The target is a bacterial SRPBCC family protein.

Target sequence: MHRREAFVAKVQKTITIAAPVEKVFAFMLEPSNLPEVWPSMVEVKDVQRQPNGGYNFSWVYKMAGMRIDGASETTEHVLNKRVVTRSTKGIQSRFVWTYQPEGAGTRVTVEVEYTVPVPVLGKIAEAVIVKQNEHEAEILLANLKARMEG

Starting minibinder sequence: SSKGYSPEEIAQLRKDLLAAAIEYIAAMNAEDKKGMKKYEKKMLKVFKKLVGNPEGEDMILKVTIMSGRADKAFEERKAAQ

The two are predicted to dock like this:
Amino acid sequence: MHRREAFVAKVQKTITIAAPVEKVFAFMLEPSNLPEVWPSMVEVKDVQRQPNGGYNFSWVYKMAGMRIDGASETTEHVLNKRVVTRSTKGIQSRFVWTYQPEGAGTRVTVEVEYTVPVPVLGKIAEAVIVKQNEHEAEILLANLKARMEG
Amino acid sequence: SSKGYSPEEIAQLRKDLLAAAIEYIAAMNAEDKKGMKKYEKKMLKVFKKLVGNPEGEDMILKVTIMSGRADKAFEERKAAQ
């Protein structure tokens, strides 16, 4: 049996939040806060601070009624500007969070790349997965906005 | 698009998709390349009918996750040999 083809899907969403960049950044950097704004991120545990100022952590994600266990690590950390995480277990993924001061508020952009190892199913599954991840990102950013502005 | 299907037809298509995914995984584990192609085609036909319907897309996500898990488990077993 030979290795199957995979596809890389990418989603990008942006929101403006009426809160200082330091507040928004600090909230999102801490993995234990993620379940508060990210409904599909059901659980975060095994959180360990890393020398780069980021974290290693384990997570449980729920999609289509299925629990997916995984883990991630911070690979880039630029205070109040940028955080990059990649999965080390579970669905192969990479998240890029960027933060830009905008007046008294913050412009937040999340970019997600993920790999699905399903060859022919990938084209149709890709469209459905992209749609789902766009929806998840929109909900996540809207929840973050509400949490930071309240 | 799946917009013309009744709720009962969607429910049956979801069952058909799940059954095809189970057969695809069985073929993969048996290293049955012809069976894999057969059930990939069957899944694709059902995907096309379900895309655009929320309940249908939920099942597409489920079978994609199932297939990915099965593929990873298969690769890990082969690598351990």
């Amino acid at each position: 049996m030979h290795r199957r083809e995979a596809f890389v899907a990418k989603v990008q969403k942006t929101i403006t939040i009426a809160a200082p960049v330091e507040k928004v950044f600090a909230f999102m950097l801490e993995p234990s806060n993620l379940p508060e704004v990210w409904p599909s991120m059901v659980e975060v545990k095994d959180v360990q601070r890393q020398p780069n100022g980021g974290y290693n952590f384990s997570w449980v994600y729920k999609m289509a009624g299925m629990r997916i266990d995984g883990a991630s690590e911070t690979t880039e950390h630029v205070l109040n500007k940028r955080v990059v995480t990649r999965s080390t277990k579970g669905i192969q993924s990479r998240f890029v969070w960027t933060y830009q001061p905008e007046g008294a508020g913050t412009r937040v952009t999340v970019e997600v790349e993920y790999t699905v190892p399903v060859p022919v199913l990938g084209k149709i599954a890709e469209a459905v997965i992209v749609k789902q991840n766009e929806h998840e990102a929109e909900i996540l950013l809207a929840n973050l906005k509400a949490r930071m502005e309240g | 698009s799946s917009k013309g299907y009744s709720p009962e037809e969607i429910a049956q298509l979801r069952k058909d998709l799940l059954a095809a995914a189970i057969e695809y995984i069985a073929a993969m584990n048996a290293e049955d390349k012809k069976g894999m192609k057969k059930y990939e085609k069957k899944m694709l036909k059902v995907f096309k009918k379900l895309v655009g319907n929320p309940e249908g897309e939920d099942m597409i996500l489920k079978v994609t996750i199932m297939s990915g898990r099965a593929d990873k488990a298969f690769e890990e077993r082969k690598a351990a040999q």

All structures and binding effects described here are computed predictions, not measurements.

## Trial 1: positions 44 and 47

With L to R at position 44 and F to W at position 47, the binder is predicted to hold the target far more loosely than the starting design does. In the starting binder's second helix, F47 rests against target L121 and I124, while L44 grazes target V120 and I124. The variant has no reliable placement. Either a charge or a larger ring could disturb this nonpolar patch, and the starting design remains the current lead.

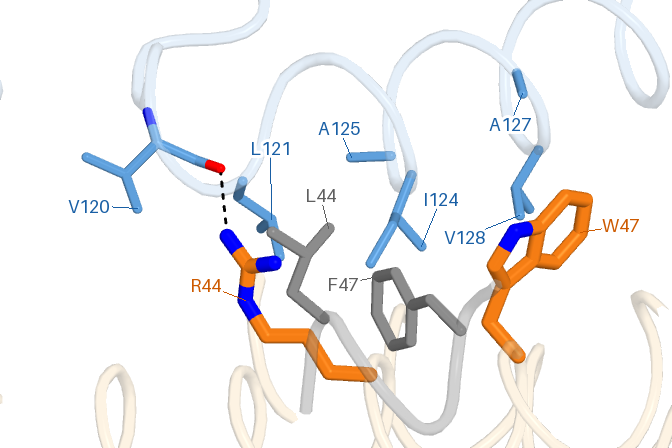
The edits L to R at position 44 and F to W at position 47 near target V120, L121 and I124, with old side chains gray, new ones orange and target residues blue. These views use one predicted model apiece and draw its polar contacts as dashes; a bond that most other predictions lack is treated as absent in the text.

## Trial 2: position 69

With R to K at position 69 in place, the binder roughly matches the current lead in predicted binding. Both side chains reach from the third helix to donate a hydrogen bond to the backbone of target R67, which probably makes them interchangeable. Binder M43 also picks up target V120, without evident benefit, and R69 stays.

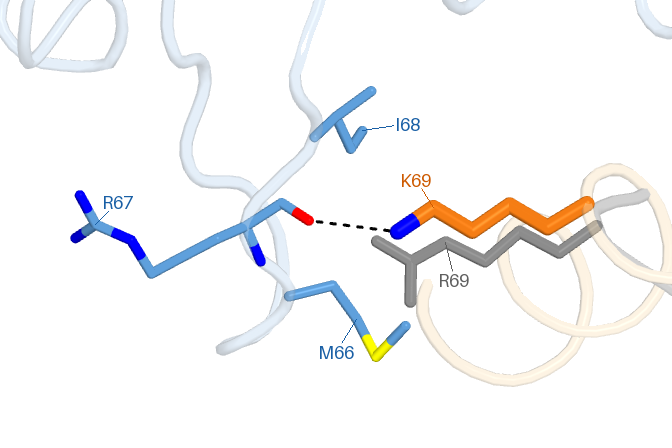
R to K at position 69, beside target M66, R67 and I68.

## Trial 3: position 60

After I to Y at position 60, the modelled grip on the target is far looser than before. Binder I60, in the third helix, lies against target V128, whereas the tyrosine variant cannot be placed with confidence. A bulky ring with a polar tip may not fit where the compact isoleucine does. I60 is kept.

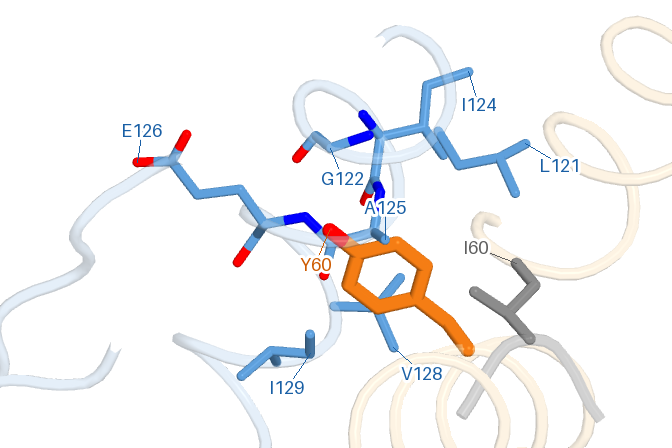
I to Y at position 60, overlaid on the earlier design's pose near target I124, A125 and V128.

## Trial 4: positions 40 and 61

Together, E to H at position 40 and L to H at position 61 produce much weaker predicted binding. Binder E40 touches target loop residue V120, and binder L61 nestles among target M63, V128, I129 and Q132. No dependable bound arrangement emerges for the variant. A polar ring in leucine's largely hydrophobic site is a plausible cause, but the edits are not separated, and both are dropped.

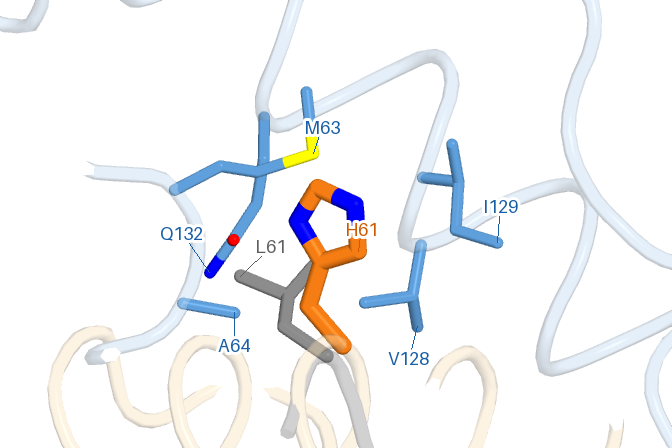
L to H at position 61, among target M63, V128, I129 and Q132.

## Trial 5: positions 60 and 62

Computed affinity after I to M at position 60 and K to L at position 62 stands far below that of the current lead. Beforehand, binder I60 meets target V128 and binder K62 lies along target M66; afterward, the binder's placement is uncertain. Both replacements are hydrophobic, which suggests that nonpolar character alone is not enough along this helix. Neither is carried forward.

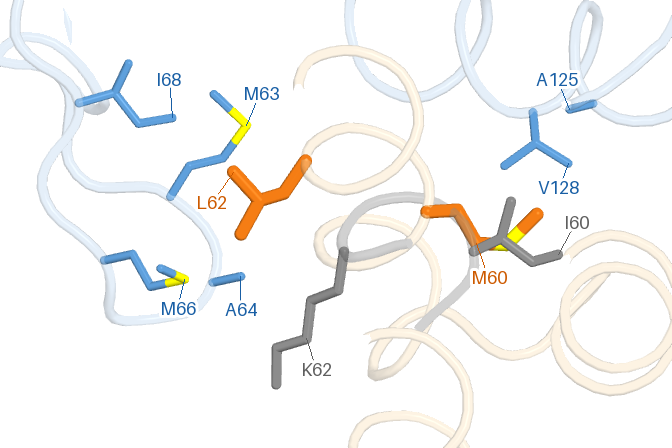
I to M at position 60 and K to L at position 62, with target M66, A125 and V128.

## Trial 6: position 58

The prediction is that D to Q at position 58 strengthens binding. The aspartate, early in the third helix, leans on target A64, while the glutamine forms a hydrogen bond with target Q132. Its longer, neutral side chain may reach that partner while removing a charge from the edge of a nonpolar surface. This variant becomes the current lead.

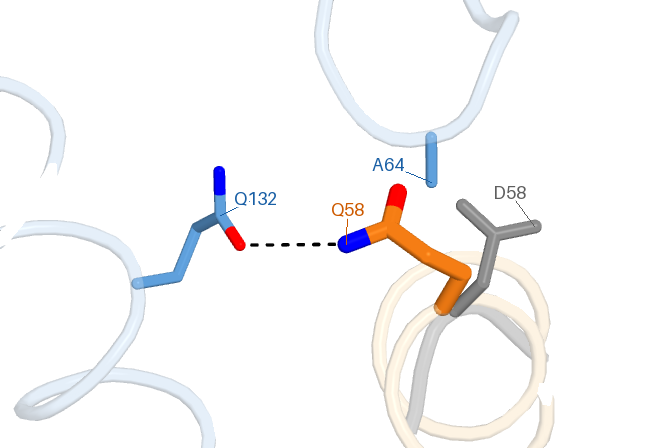
D to Q at position 58, near target A64 and Q132.

## Trial 7: positions 58 and 73

Given Q to D at position 58 and A to V at position 73, the binder is expected to bind far more loosely. Position 58 trades its hydrogen bond to target Q132 for the old contact with target A64. The binder also shifts, gaining contacts with target V116 and V118 but losing the links from its F47 to target L121, its R69 to target R67 and its D71 to target R4.

Neither residue at position 73 touches the target consistently. Because the loss exceeds the gain in trial 6, valine may do indirect harm, perhaps by suiting the third helix less well than alanine. The current lead keeps Q58 and A73.

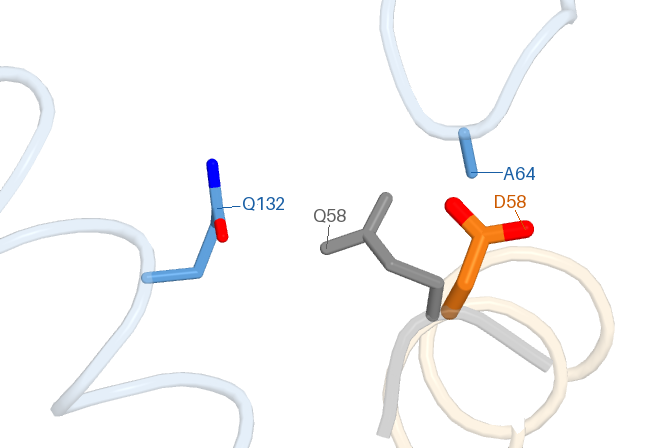
Q to D at position 58, with target A64 and Q132.

## Trial 8: position 58

With Q to W at position 58 in place, the binder is predicted to underperform the current lead. Tryptophan settles against target A64 and G65, the hydrogen bond to target Q132 disappears, and binder F47 loses touch with target L121. The ring's packing apparently does not repay those losses, so Q58 stays.

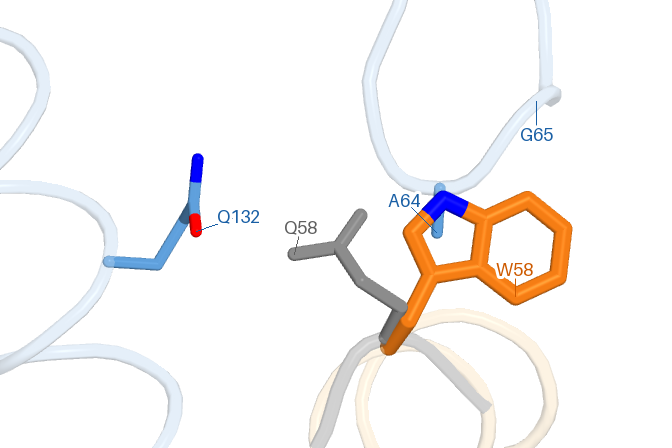
Q to W at position 58, beside target A64, G65 and Q132.

## Trial 9: positions 47 and 61

The variant with F to I at position 47 and L to N at position 61 has a much looser computed grip than before. Isoleucine preserves the contacts with target L121 and I124. Asparagine keeps target I129 but gives up target V128 and Q132, and the hydrogen bonds from binder Q58 and R69 vanish. These changes point toward the small polar residue at position 61, though it is not tested alone. Both edits are set aside.

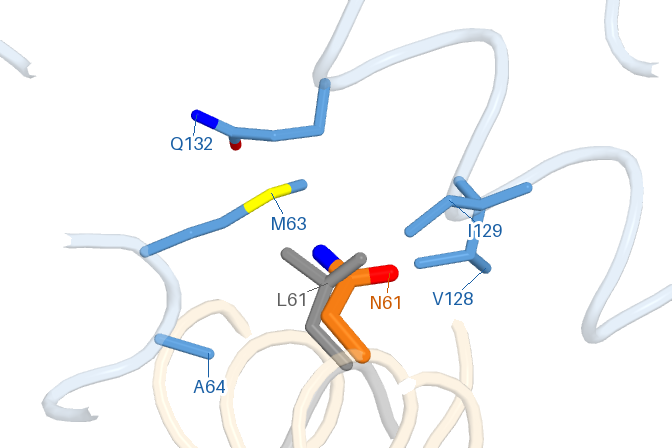
L to N at position 61, near target V128, I129 and Q132.

## Trial 10: positions 40 and 68

What E to P at position 40 and G to M at position 68 produce is tighter predicted binding. Proline, in the second helix, keeps glutamate's contact with target V120 without its charge. In the third helix, glycine only skims target P117 and V118, while methionine supplies a side chain that presses on target P117. Both edits plausibly suit this nonpolar stretch, and the gain comes despite losing the salt bridge from binder D71 to target R4. The pair enters the current lead.

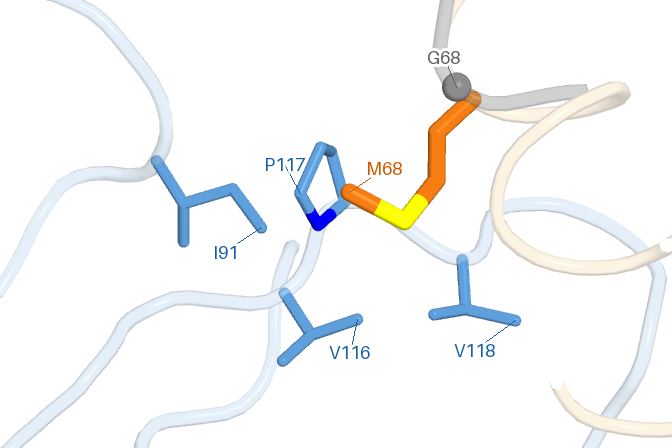
G to M at position 68, alongside target V116, P117 and V118.

## Trial 11: position 40

Modelled affinity after P to E at position 40 falls below that of the current lead. Glutamate still touches target V120, but binder R69 loses its hydrogen bond to the backbone of target R67. Since binder M68 is unchanged, this reversal isolates a contribution from proline, perhaps through its uncharged ring or its effect on helix geometry. P40 is retained.

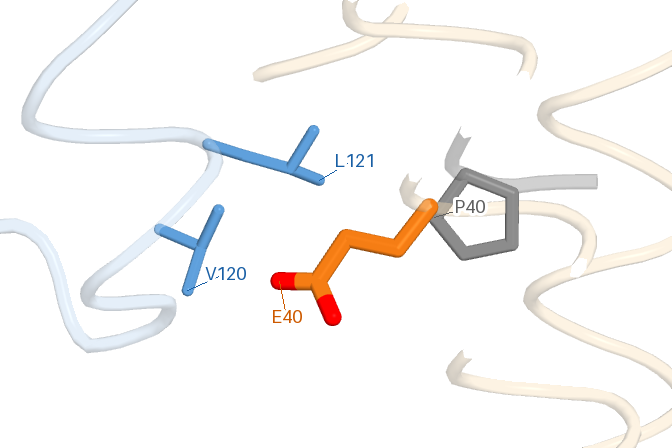
P to E at position 40, next to target V120 and L121.

## Trial 12: position 47

The edit F to A at position 47 is expected to strengthen binding greatly. Phenylalanine spans target L121, I124 and A125, whereas alanine reaches only L121. However, binder V51 now meets target I124, and binder I60 adds target I124 and A125, although binder M68 leaves target P117. The likely explanation is that the ring was keeping neighboring side chains away from the target helix. The A47 variant becomes the current lead.

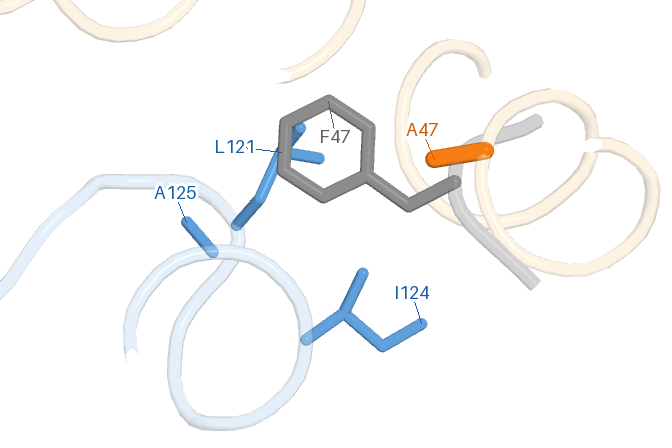
F to A at position 47, facing target L121, I124 and A125.

## Trial 13: position 58

Carrying Q to R at position 58, the binder is predicted to bind about as well as the current lead. Arginine rests on target A64 in place of the hydrogen bond to target Q132. Binder T64 gains target A125, and binder L44 loses target I124. The hydrogen bond thus seems dispensable here; a long, flexible polar side chain may be what distinguishes glutamine and arginine from aspartate and tryptophan. Q58 stays.

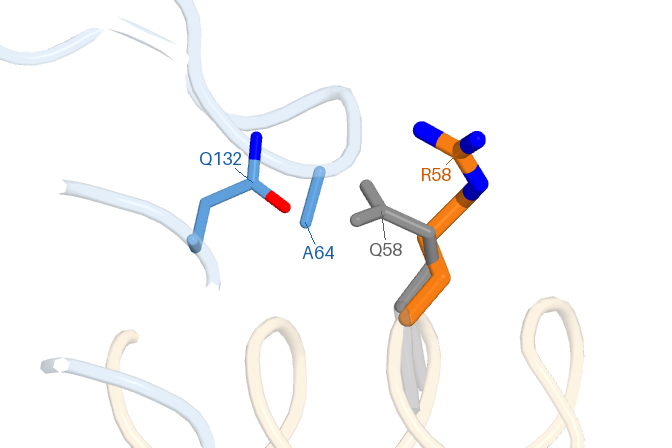
Q to R at position 58, near target A64 and Q132.

## Trial 14: positions 24 and 40

With Y to L at position 24 and P to V at position 40, the binder trails the current lead in computed binding. Position 24, in the first helix, and position 40 both touch target V120 before and after. Elsewhere, binder L44 and V51 lose target I124, and binder I60 lets go of target A125. New contacts from binder M36, M43 and A47 apparently fail to compensate. Either edit could be responsible, and neither is kept.

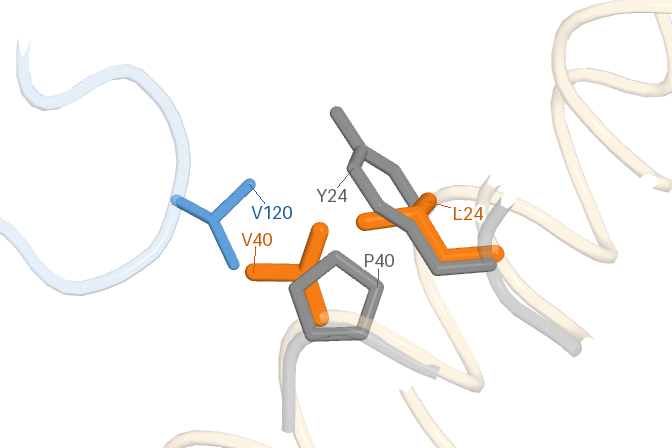
Y to L at position 24 and P to V at position 40, around target V120.

## Trial 15: position 60

After I to W at position 60, the predicted grip is far looser than before. Tryptophan touches target I124, A125 and V128, just as isoleucine does, but binder M43, L44 and A47 all lose target L121. The large ring probably wedges the second helix away, outweighing new contacts from binder I65 to target I68 and from binder M68 to target P117. I60 remains.

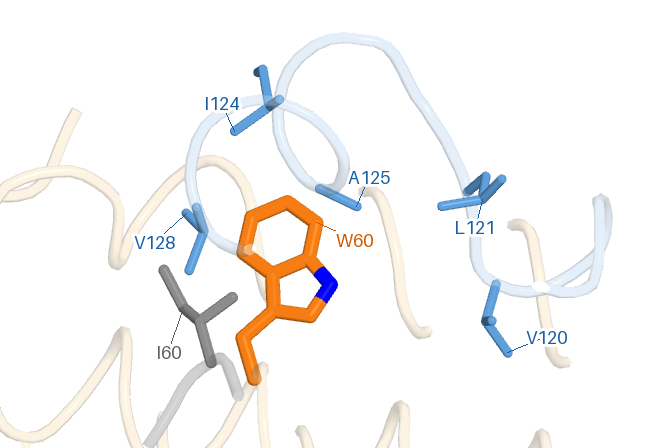
I to W at position 60, with target L121, I124, A125 and V128.

## Trial 16: position 38

The edit K to E at position 38 produces essentially unaltered binding in the prediction. This second-helix position has no lasting contact with the target in either form, which probably explains why reversing its charge matters so little. The current lead keeps K38.

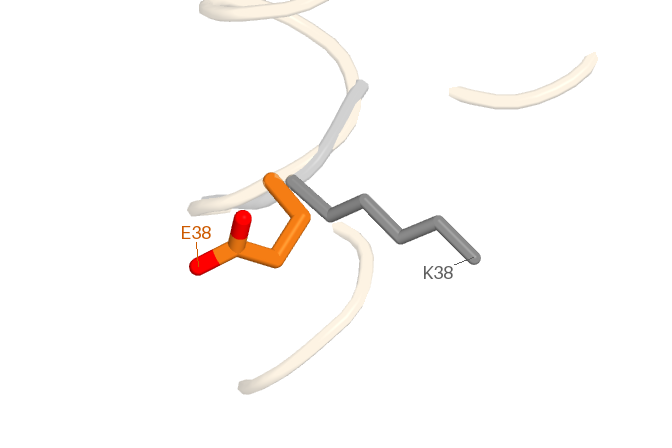
K to E at position 38, with no target residue close enough to be drawn.

## Trial 17: position 68

Expected affinity after M to L at position 68 stands about level with that of the current lead. Methionine lies against target V116 and P119, while leucine meets target P117, and binder T64 gains target A125. This nonpolar stretch seems to accept either hydrophobic shape. M68 is retained.

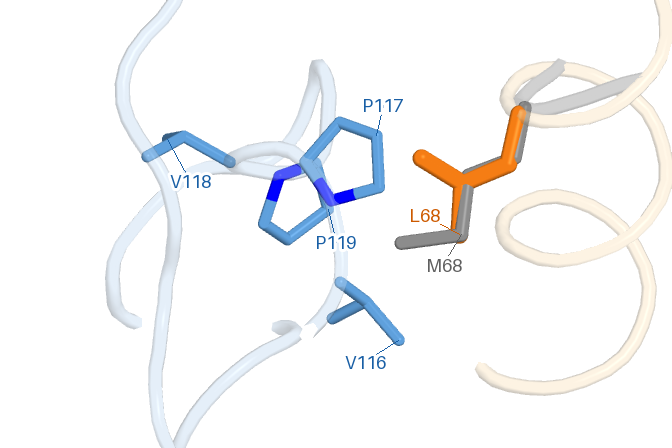
M to L at position 68, beside target V116, P117 and P119.

## Trial 18: position 75

The prediction is that E to D at position 75 leaves binding about the same. Glutamate, late in the third helix, has no steady partner on the target, while aspartate touches target R4 and forms a salt bridge with it. Binder M43 and S67 also gain target V120. The added contacts do not explain the flat result, though exposed salt bridges often contribute little. E75 stays.

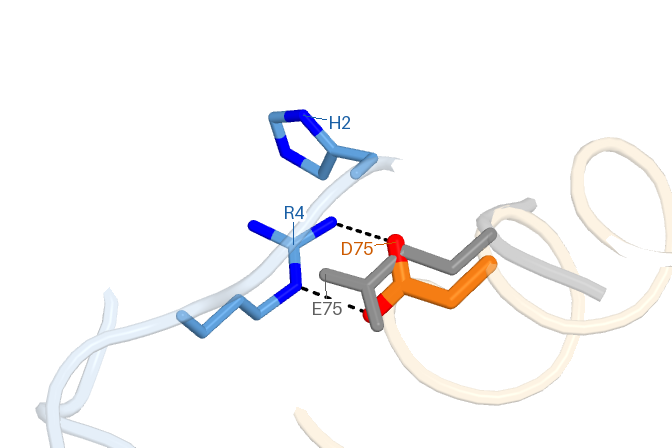
E to D at position 75, near target H2 and R4.

## The resulting design

The best design overall is the trial 12 variant, predicted to bind far more tightly than the start. It carries E to P at position 40, F to A at position 47, D to Q at position 58 and G to M at position 68, and its interface is modelled with confidence.

Final sequence: SSKGYSPEEIAQLRKDLLAAAIEYIAAMNAEDKKGMKKYPKKMLKVAKKLVGNPEGEQMILKVTIMSMRADKAFEERKAAQ

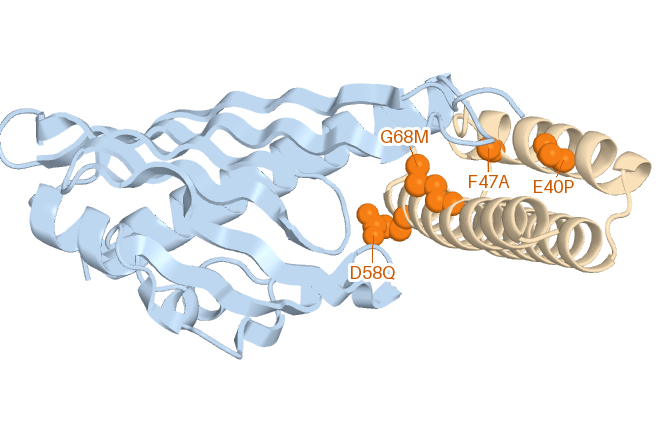
The whole final complex, with the target pale blue, the binder pale orange and the side chains that differ from the start as orange spheres.

## What this target wants from a binder

The predictions favor a closely fitted, mostly nonpolar face. Binder Y24 and P40 cover target V120, while binder M43, L44, A47, K48 and V51 gather around target L121 and I124. Binder I60 and L61 sit on the target helix from I124 to Q132, and binder K62, I65 and M66 cover the patch formed by target M63 and M66. Polar links run from binder E57 to target K131, from binder Q58 to target Q132 and from binder R69 to the backbone of target R67.

The clearest predicted preference is for a small side chain at position 47, alongside isoleucine at 60. Proline is favored over glutamate at 40, and leucine is worth keeping at 61, although its replacements appear only in paired edits. There is more freedom elsewhere: glutamine or arginine at 58, methionine or leucine at 68, and arginine or lysine at 69.

The predictions argue against aromatic bulk at 47 and 60, aspartate or tryptophan at 58 and, less certainly, polar residues at 61, arginine at 44 and valine at 73. A salt bridge to target R4 shows no clear benefit. Above all, they favor side chains sized to let the binder's second and third helices rest on the target together.